The binder covered a largely helical stretch of its target, a bacterial Sel1 repeat family protein. On this surface, aliphatic and aromatic side chains lay among small polar residues and charged ones, with short loops adjoining the helices. The binder was a minibinder of 78 residues.

Target sequence: MSIINSLTKRSTLDAAIKQIGKARKSEAGLAEQLYKGAYQGFAKVISDNLTISQALYYWGFGLLHQAEQQDPEQAIATLEDAVSKFSFCLLIAPHYLGAAIDGGVAYMTLARLSTTEAKPRLYSKAEQFFETAGEIQKGSAAYNLACIYALKGDETACLNALTLARQTGSLPDEPVILQDSDLASIIETDWFKQFIADLHTQPAVAASTKTEAVDIDYEPKMKLKKSEDFDYYSK

Starting binder sequence: MPFKEVVKRLGINDSDAREFLISLAYAHFASPDQRDEVIKKYGLTPEEFEELLSDIRKELDKNGNKMTVDSIYKVLME

All structures and binding effects described here were computed, and however believable, they are not measurements. Each trial made replacements in the parent sequence, meaning the best binder up to that point. The starting binder had no reliably predicted position on the target.

## Trial 1

Phe29Leu/Ala30Lys/Lys66Tyr was predicted to weaken binding. It altered the binder's helix 2, the following loop and helix 5. Neither the parent nor the variant docked convincingly, so contacts could not explain the difference, and the starting sequence was kept.

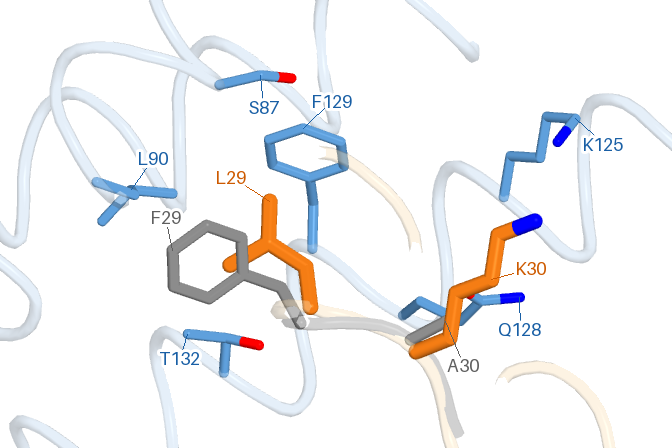
Phe29Leu/Ala30Lys near target Ser87, Leu90, Gln128 and Phe129, with the old binder overlaid on the new pose, old side chains gray, new ones orange and target residues blue. Throughout, dashed lines are the polar contacts of just the one model drawn; some don't hold up in repeat predictions, and the text doesn't count them.

## Trial 2

With Tyr26Ile/Phe29Lys, predicted affinity fell. The pair removed two aromatic rings from binder helix 2 and introduced a positive charge. The binder's placement remained uncertain, so the loss could not be traced to a contact, and both replacements were dropped.

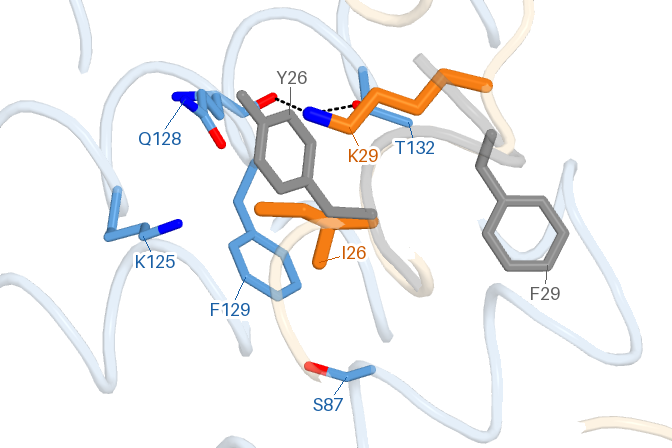
Tyr26Ile/Phe29Lys near target Ser87, Lys125, Gln128 and Phe129, with the old binder overlaid on the new pose.

## Trial 3

The modelled interface deteriorated with Ile56Phe/Lys66Tyr, which put bulky aromatic groups into binder helices 4 and 5. No trustworthy pose emerged to show why, and the parent sequence stayed as it was.

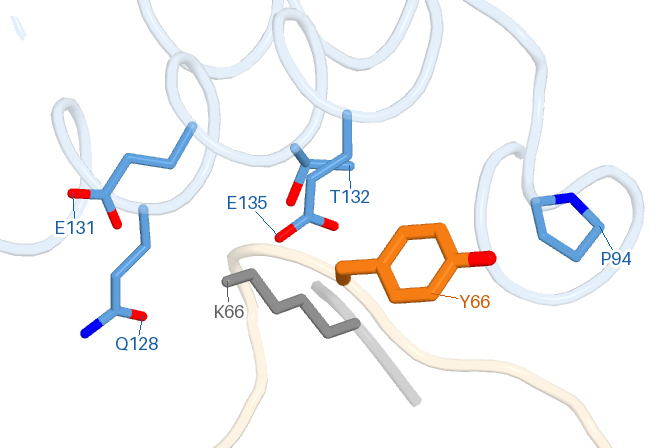
Lys66Tyr near target Pro94, Gln128, Glu131, Thr132 and Glu135.

## Trial 4

Ile22Glu/Ile56Leu was expected to reduce affinity. One replacement put an acid in place of a hydrophobic residue in binder helix 2, while the other only moved a side-chain branch in helix 4. Docking was too doubtful to implicate either, and neither was retained.

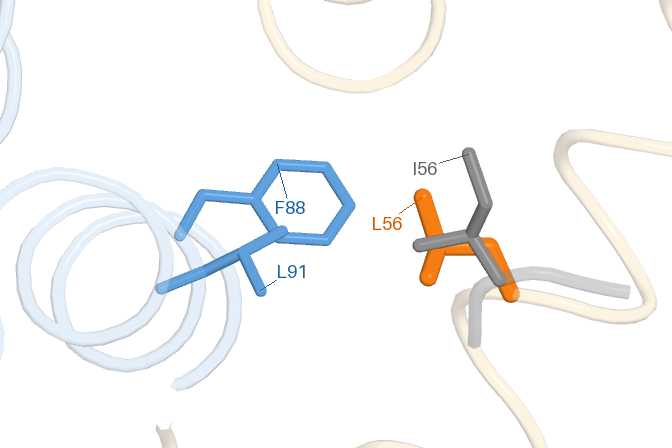
Ile56Leu near target Phe88 and Leu91.

## Trial 5

Predicted affinity fell with Gln34Ile/Asn65Asp. Binder helix 3 traded an amide for a hydrocarbon, and helix 5 gained a negative charge. The model again offered no dependable contacts to interpret, and the pair was discarded.

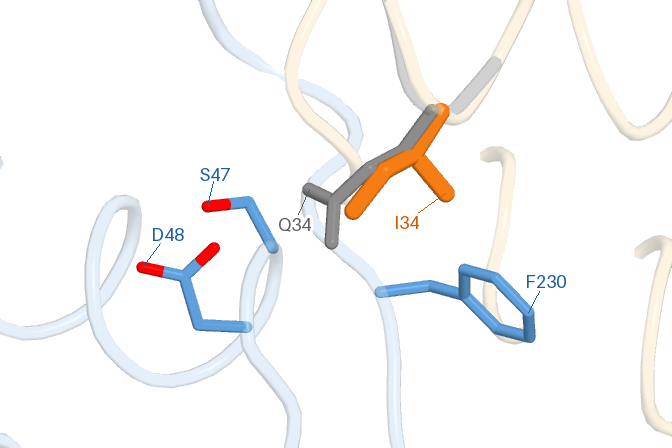
Gln34Ile near target Ser47, Asp48 and Phe230, with the old binder overlaid on the new pose.

## Trial 6

Ala25Gly/Ile72Lys was predicted to weaken binding and was not kept. Glycine tends to destabilize helices such as the binder's helix 2, and lysine replaced a hydrophobic group in helix 5. With the pose unresolved, either could have been responsible.

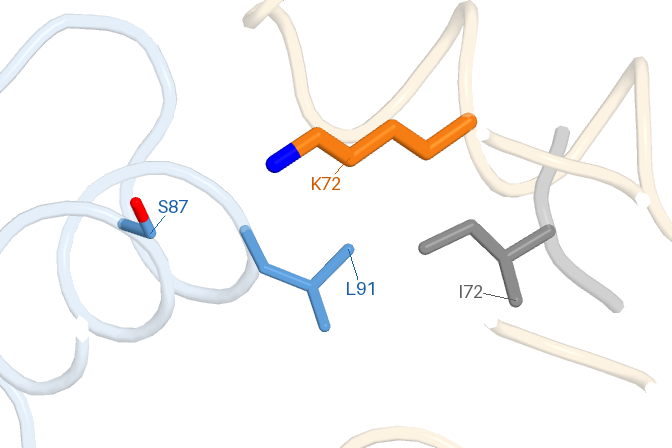
Ile72Lys near target Ser87 and Leu91.

## Trial 7

With Ala30Gly/Val69Ile, the modelled interface improved. The binder now took up a credible pose, in which its loop residue Gly30 grazed target Ala43 and Ile46, and its Ile69, in helix 5, packed against target Leu91. Isoleucine's extra carbon may have extended the hydrophobic contact, or glycine may have relaxed the loop, but the two were not tested separately. This variant became the parent sequence.

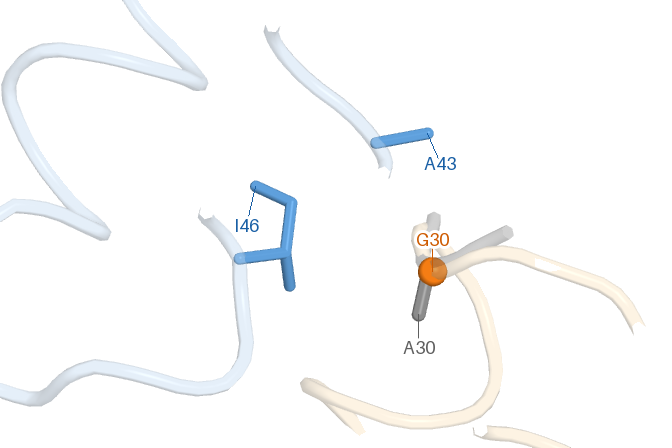
Ala30Gly beside target Ala43 and Ile46.

## Trial 8

Thr68Val was expected to enhance affinity and was carried forward. In binder helix 5, threonine had rested on target Pro94, whereas valine, similar in shape but lacking the hydroxyl, only brushed target Leu91.

The whole pose also shifted. Binder Arg18 gained a hydrogen bond to the backbone of target Ile92, and binder Ile22 settled against target Ile52 and Ile92. Binder Tyr26 lost its hydrogen bond to target Asn49 and its packing on Asn49 and Ile52. The benefit probably owed more to this reseating than to valine's own faint contact.

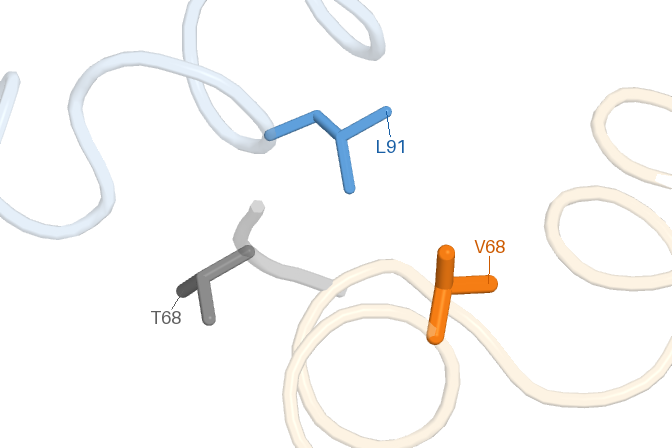
Thr68Val beside target Leu91, with the old binder overlaid on the new pose.

## Trial 9

Predicted affinity fell sharply with Phe29Leu. From binder helix 2, the phenylalanine had packed against target Leu56, Trp59, Ser84, Lys85 and Phe88. With leucine, the binder no longer had a reliable pose at all. Leucine is also hydrophobic, so the site seemed to need the size or flat face of the ring. Phe29 stayed.

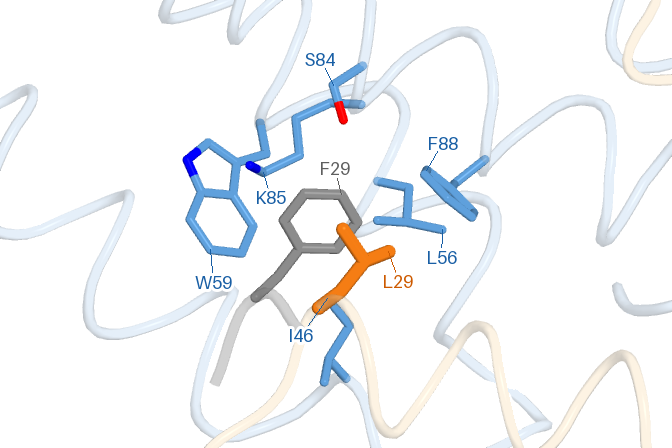
Phe29Leu among target Ile46, Leu56, Trp59, Ser84, Lys85 and Phe88.

## Trial 10

Ser31Pro/Asn65Pro was predicted to strengthen binding. The binder's loop residue Ser31 had made no lasting target contact, but Pro31 leaned on target Ala43. At the start of binder helix 5, Asn65 had touched target Ser87 and Leu90, while Pro65 lay against Leu90, Gln128 and Phe129.

Hydrogen bonds also appeared from the backbone of binder Gly64 to target Gln128, and from binder Tyr73 to the backbone of target Leu91. Proline restricts the chain and offers a small nonpolar ring, and either property may have helped. Both prolines entered the parent sequence.

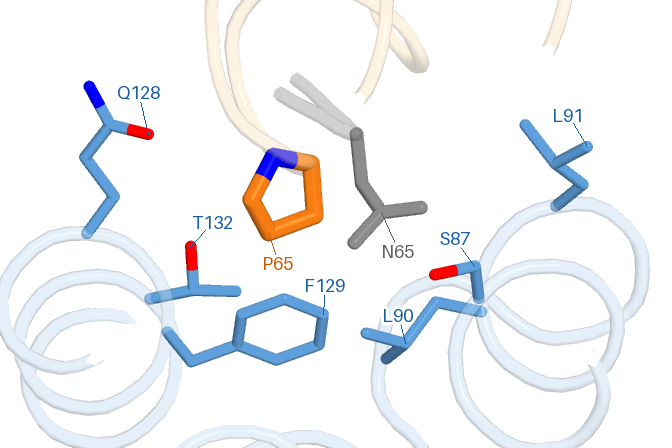
Asn65Pro near target Ser87, Leu90, Gln128 and Phe129.

## Trial 11

The modelled interface deteriorated badly with Pro31Met/Pro65Ser. Binder Met31 kept the contact with target Ala43 and added Lys44, but binder Ser65 held only target Phe129, losing Leu90 and Gln128. Binder Arg18 gained packing on target Ile92 and lost a hydrogen bond to Asn49. Reduced packing at position 65 and a looser backbone were plausible causes, although the two positions again changed together. The prolines were retained.

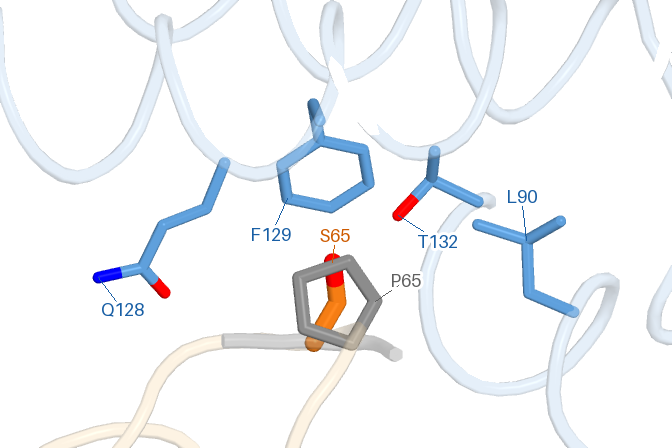
Pro65Ser near target Leu90, Gln128, Phe129 and Thr132.

## Trial 12

With Ile22Ser/Tyr26Ala, predicted affinity rose. Both side chains in binder helix 2 became smaller. Ile22 had touched target Ser47, Asn49, Ile52 and Ile92, of which Ser22 kept only Ile52. Tyr26 had touched target Ile46 and Ser47, and Ala26 kept Ile46.

Elsewhere, binder Phe29 reached target Ile46, binder Gln34 met target Ser47, and binder Arg18 packed on target Ile92 while giving up its hydrogen bond to Asn49. Removing bulk may have let the helix sit more snugly. The pair was carried forward.

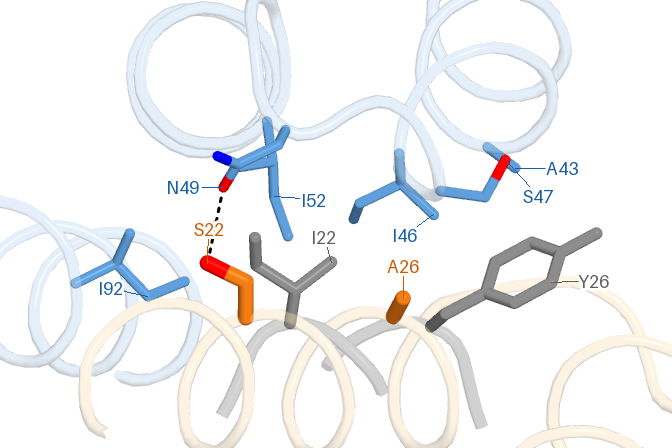
Ile22Ser/Tyr26Ala near target Ile46, Ser47, Asn49, Ile52 and Ile92.

## Trial 13

Leu21Met/Ala25Gly/His28Leu, all in binder helix 2, was expected to reduce affinity greatly. Leu21 had skimmed target Leu91 and Ile92, and Met21 packed on Leu91. Leu28 met target Phe88 as the histidine had. Ala25 had also packed on Phe88, but Gly25 only grazed it, along with target Ile46 and Ile52.

Although binder Val68 gained packing on target Leu91, binder Leu53 and Arg57 lost Phe88, and binder Phe29 lost Ile46. Looser packing around Phe88 was a likely cause, though no single replacement could be blamed. All three were rejected.

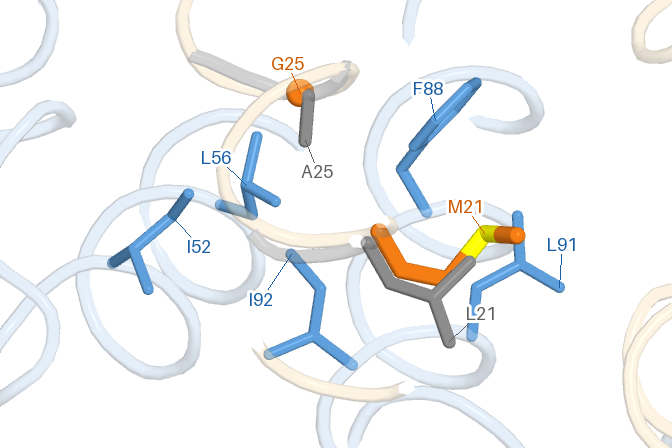
Ala25Gly/Leu21Met near target Ile52, Leu56, Phe88, Leu91 and Ile92.

## Trial 14

Arg18Leu/Asp61Ile left predicted affinity essentially unchanged. In binder helix 2, Leu18 preserved arginine's packing on target Ile92 but not its hydrogen bond to that residue's backbone. In helix 4, Ile61 lost aspartate's salt bridge with target Arg121, while its backbone still bonded to target Lys125. Binder Val68 gained packing on target Leu91. The lost polar interactions may have been worth little in competition with water, or the added packing may have offset them. The parent sequence was kept.

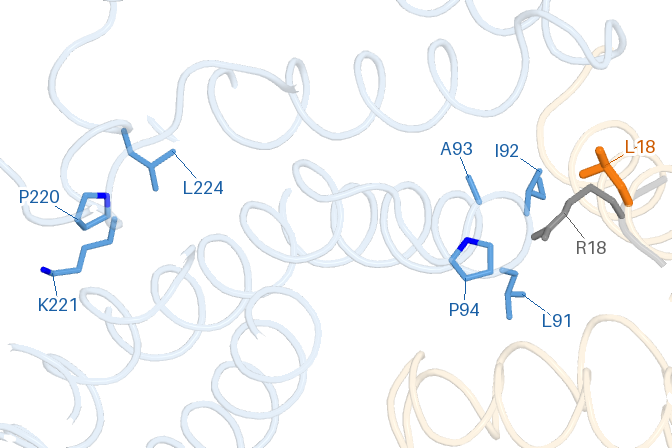
Arg18Leu near target Leu91, Ile92, Ala93 and Pro94.

## Trial 15

Phe29Met was predicted to weaken binding severely. Methionine kept the binder's contacts with target Ile46, Ser84, Lys85 and Phe88 but lost Leu56 and Trp59, and binder Leu53 came away from Phe88. Like leucine, this flexible hydrophobic chain apparently could not fill the space as the aromatic ring did. Phenylalanine was retained.

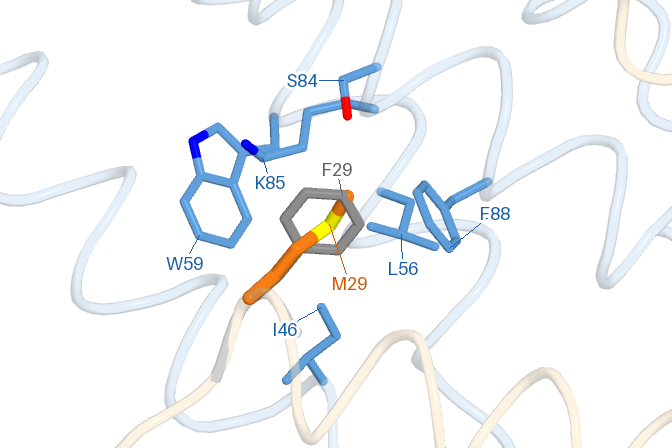
Phe29Met among target Ile46, Leu56, Trp59, Ser84, Lys85 and Phe88.

## Trial 16

Predicted affinity fell steeply with Ser15Asp/Ala26Leu/Phe29Met, and the variant was discarded. Binder position 15 made no steady target contact in either form. Binder Leu26 added target Ser47 to alanine's contact with Ile46, while binder Met29 kept only target Trp59, Lys85 and Phe88.

Binder Ser22, Gln34 and Leu53 also parted from target Ile52, Ser47 and Phe88, respectively. Phe29Met had been very costly on its own, so this result said little about the other two replacements.

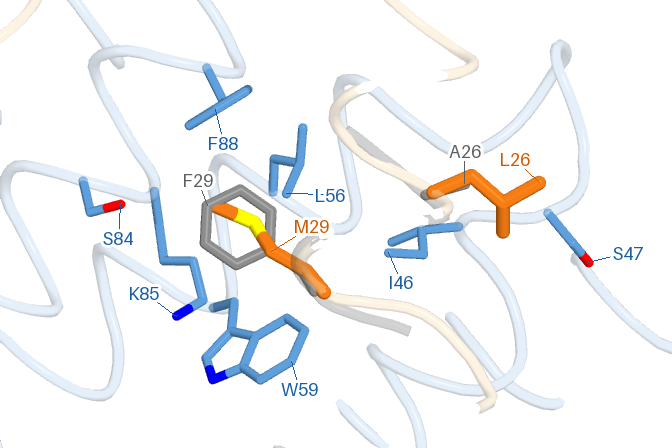
Phe29Met/Ala26Leu near target Ile46, Ser47, Leu56, Trp59 and Phe88.

## Trial 17

The modelled interface improved with Ser15Lys/Val75Ile/Met77Arg. These positions, in binder helices 2 and 5, had no persistent target contact before or after. Binder Pro65 gained packing on target Gln128, and binder Gln34 lost target Ser47. The contacts did not explain the gain, which might have come indirectly from charge or helix stability. All three joined the parent sequence.

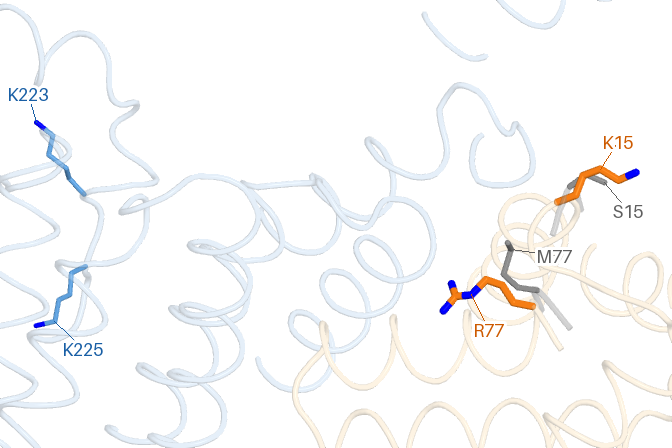
Ser15Lys/Met77Arg with target Lys223 and Lys225.

## Trial 18

Ile12Val was expected to reduce affinity and was not adopted. It shortened a binder loop side chain that had no steady target contact in either form. Binder Leu21 gained packing on target Leu91, while binder Pro65 lost target Gln128. A change in the binder's internal packing was possible, but the cause remained unclear.

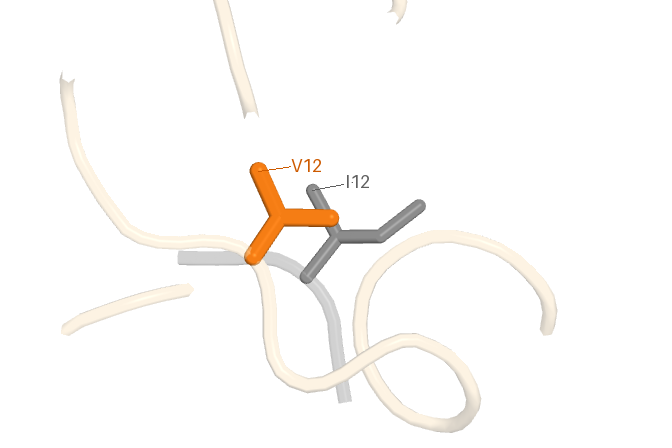
Ile12Val, with no target residue close enough to be drawn.

## What the predictions favored

The best design was the one from trial 17. It had a confidently modelled interface and was predicted to bind far more strongly than the starting binder.

Final binder sequence: MPFKEVVKRLGINDKDAREFLSSLAAAHFGPPDQRDEVIKKYGLTPEEFEELLSDIRKELDKNGPKMVIDSIYKILRE

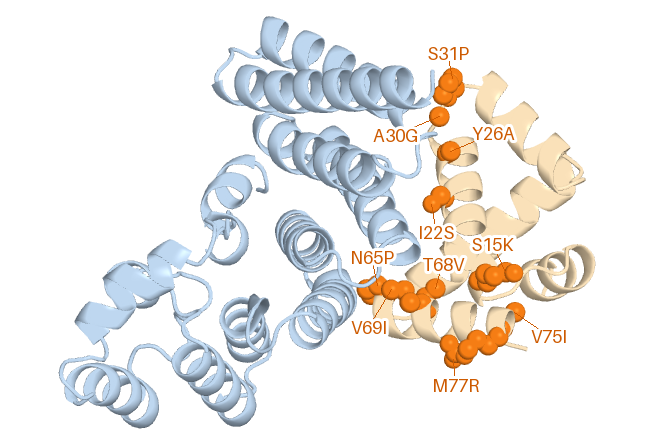
The whole final complex, with the target pale blue, the binder pale orange and side chains that differ from the start as orange spheres.

Above all, the predictions favored an aromatic ring at binder position 29, where phenylalanine lay against target Ile46, Leu56, Trp59, Ser84, Lys85 and Phe88. Binder Ala25, His28, Leu53 and Ile56 also enclosed target Phe88. Nearby, the small pair Ser22 and Ala26 was preferred to isoleucine and tyrosine against target Ile52 and Ile46.

Around target Leu90 and Leu91, the favored binder side chains were nonpolar: Leu60, Pro65, Ile69 and Ile72, with Val68 apparently influencing the pose. Gly30 and Pro31 were favored in the binder's loop, though each arrived with another replacement. At the margins, the backbone of binder Asp61 and Lys62 bonded to target Lys125, and that of Gly64 to target Gln128. Binder Lys66 touched target Glu135, and binder Arg18 bonded to the backbone of target Asn49 and Ile92, although the side chains of Arg18 and Asp61 could be exchanged together at little predicted cost.

The models argued against leucine or methionine at binder position 29, against removing both prolines, and against changes that loosened the packing around target Phe88. They also disfavored shortening binder Ile12, even though it lay outside the interface.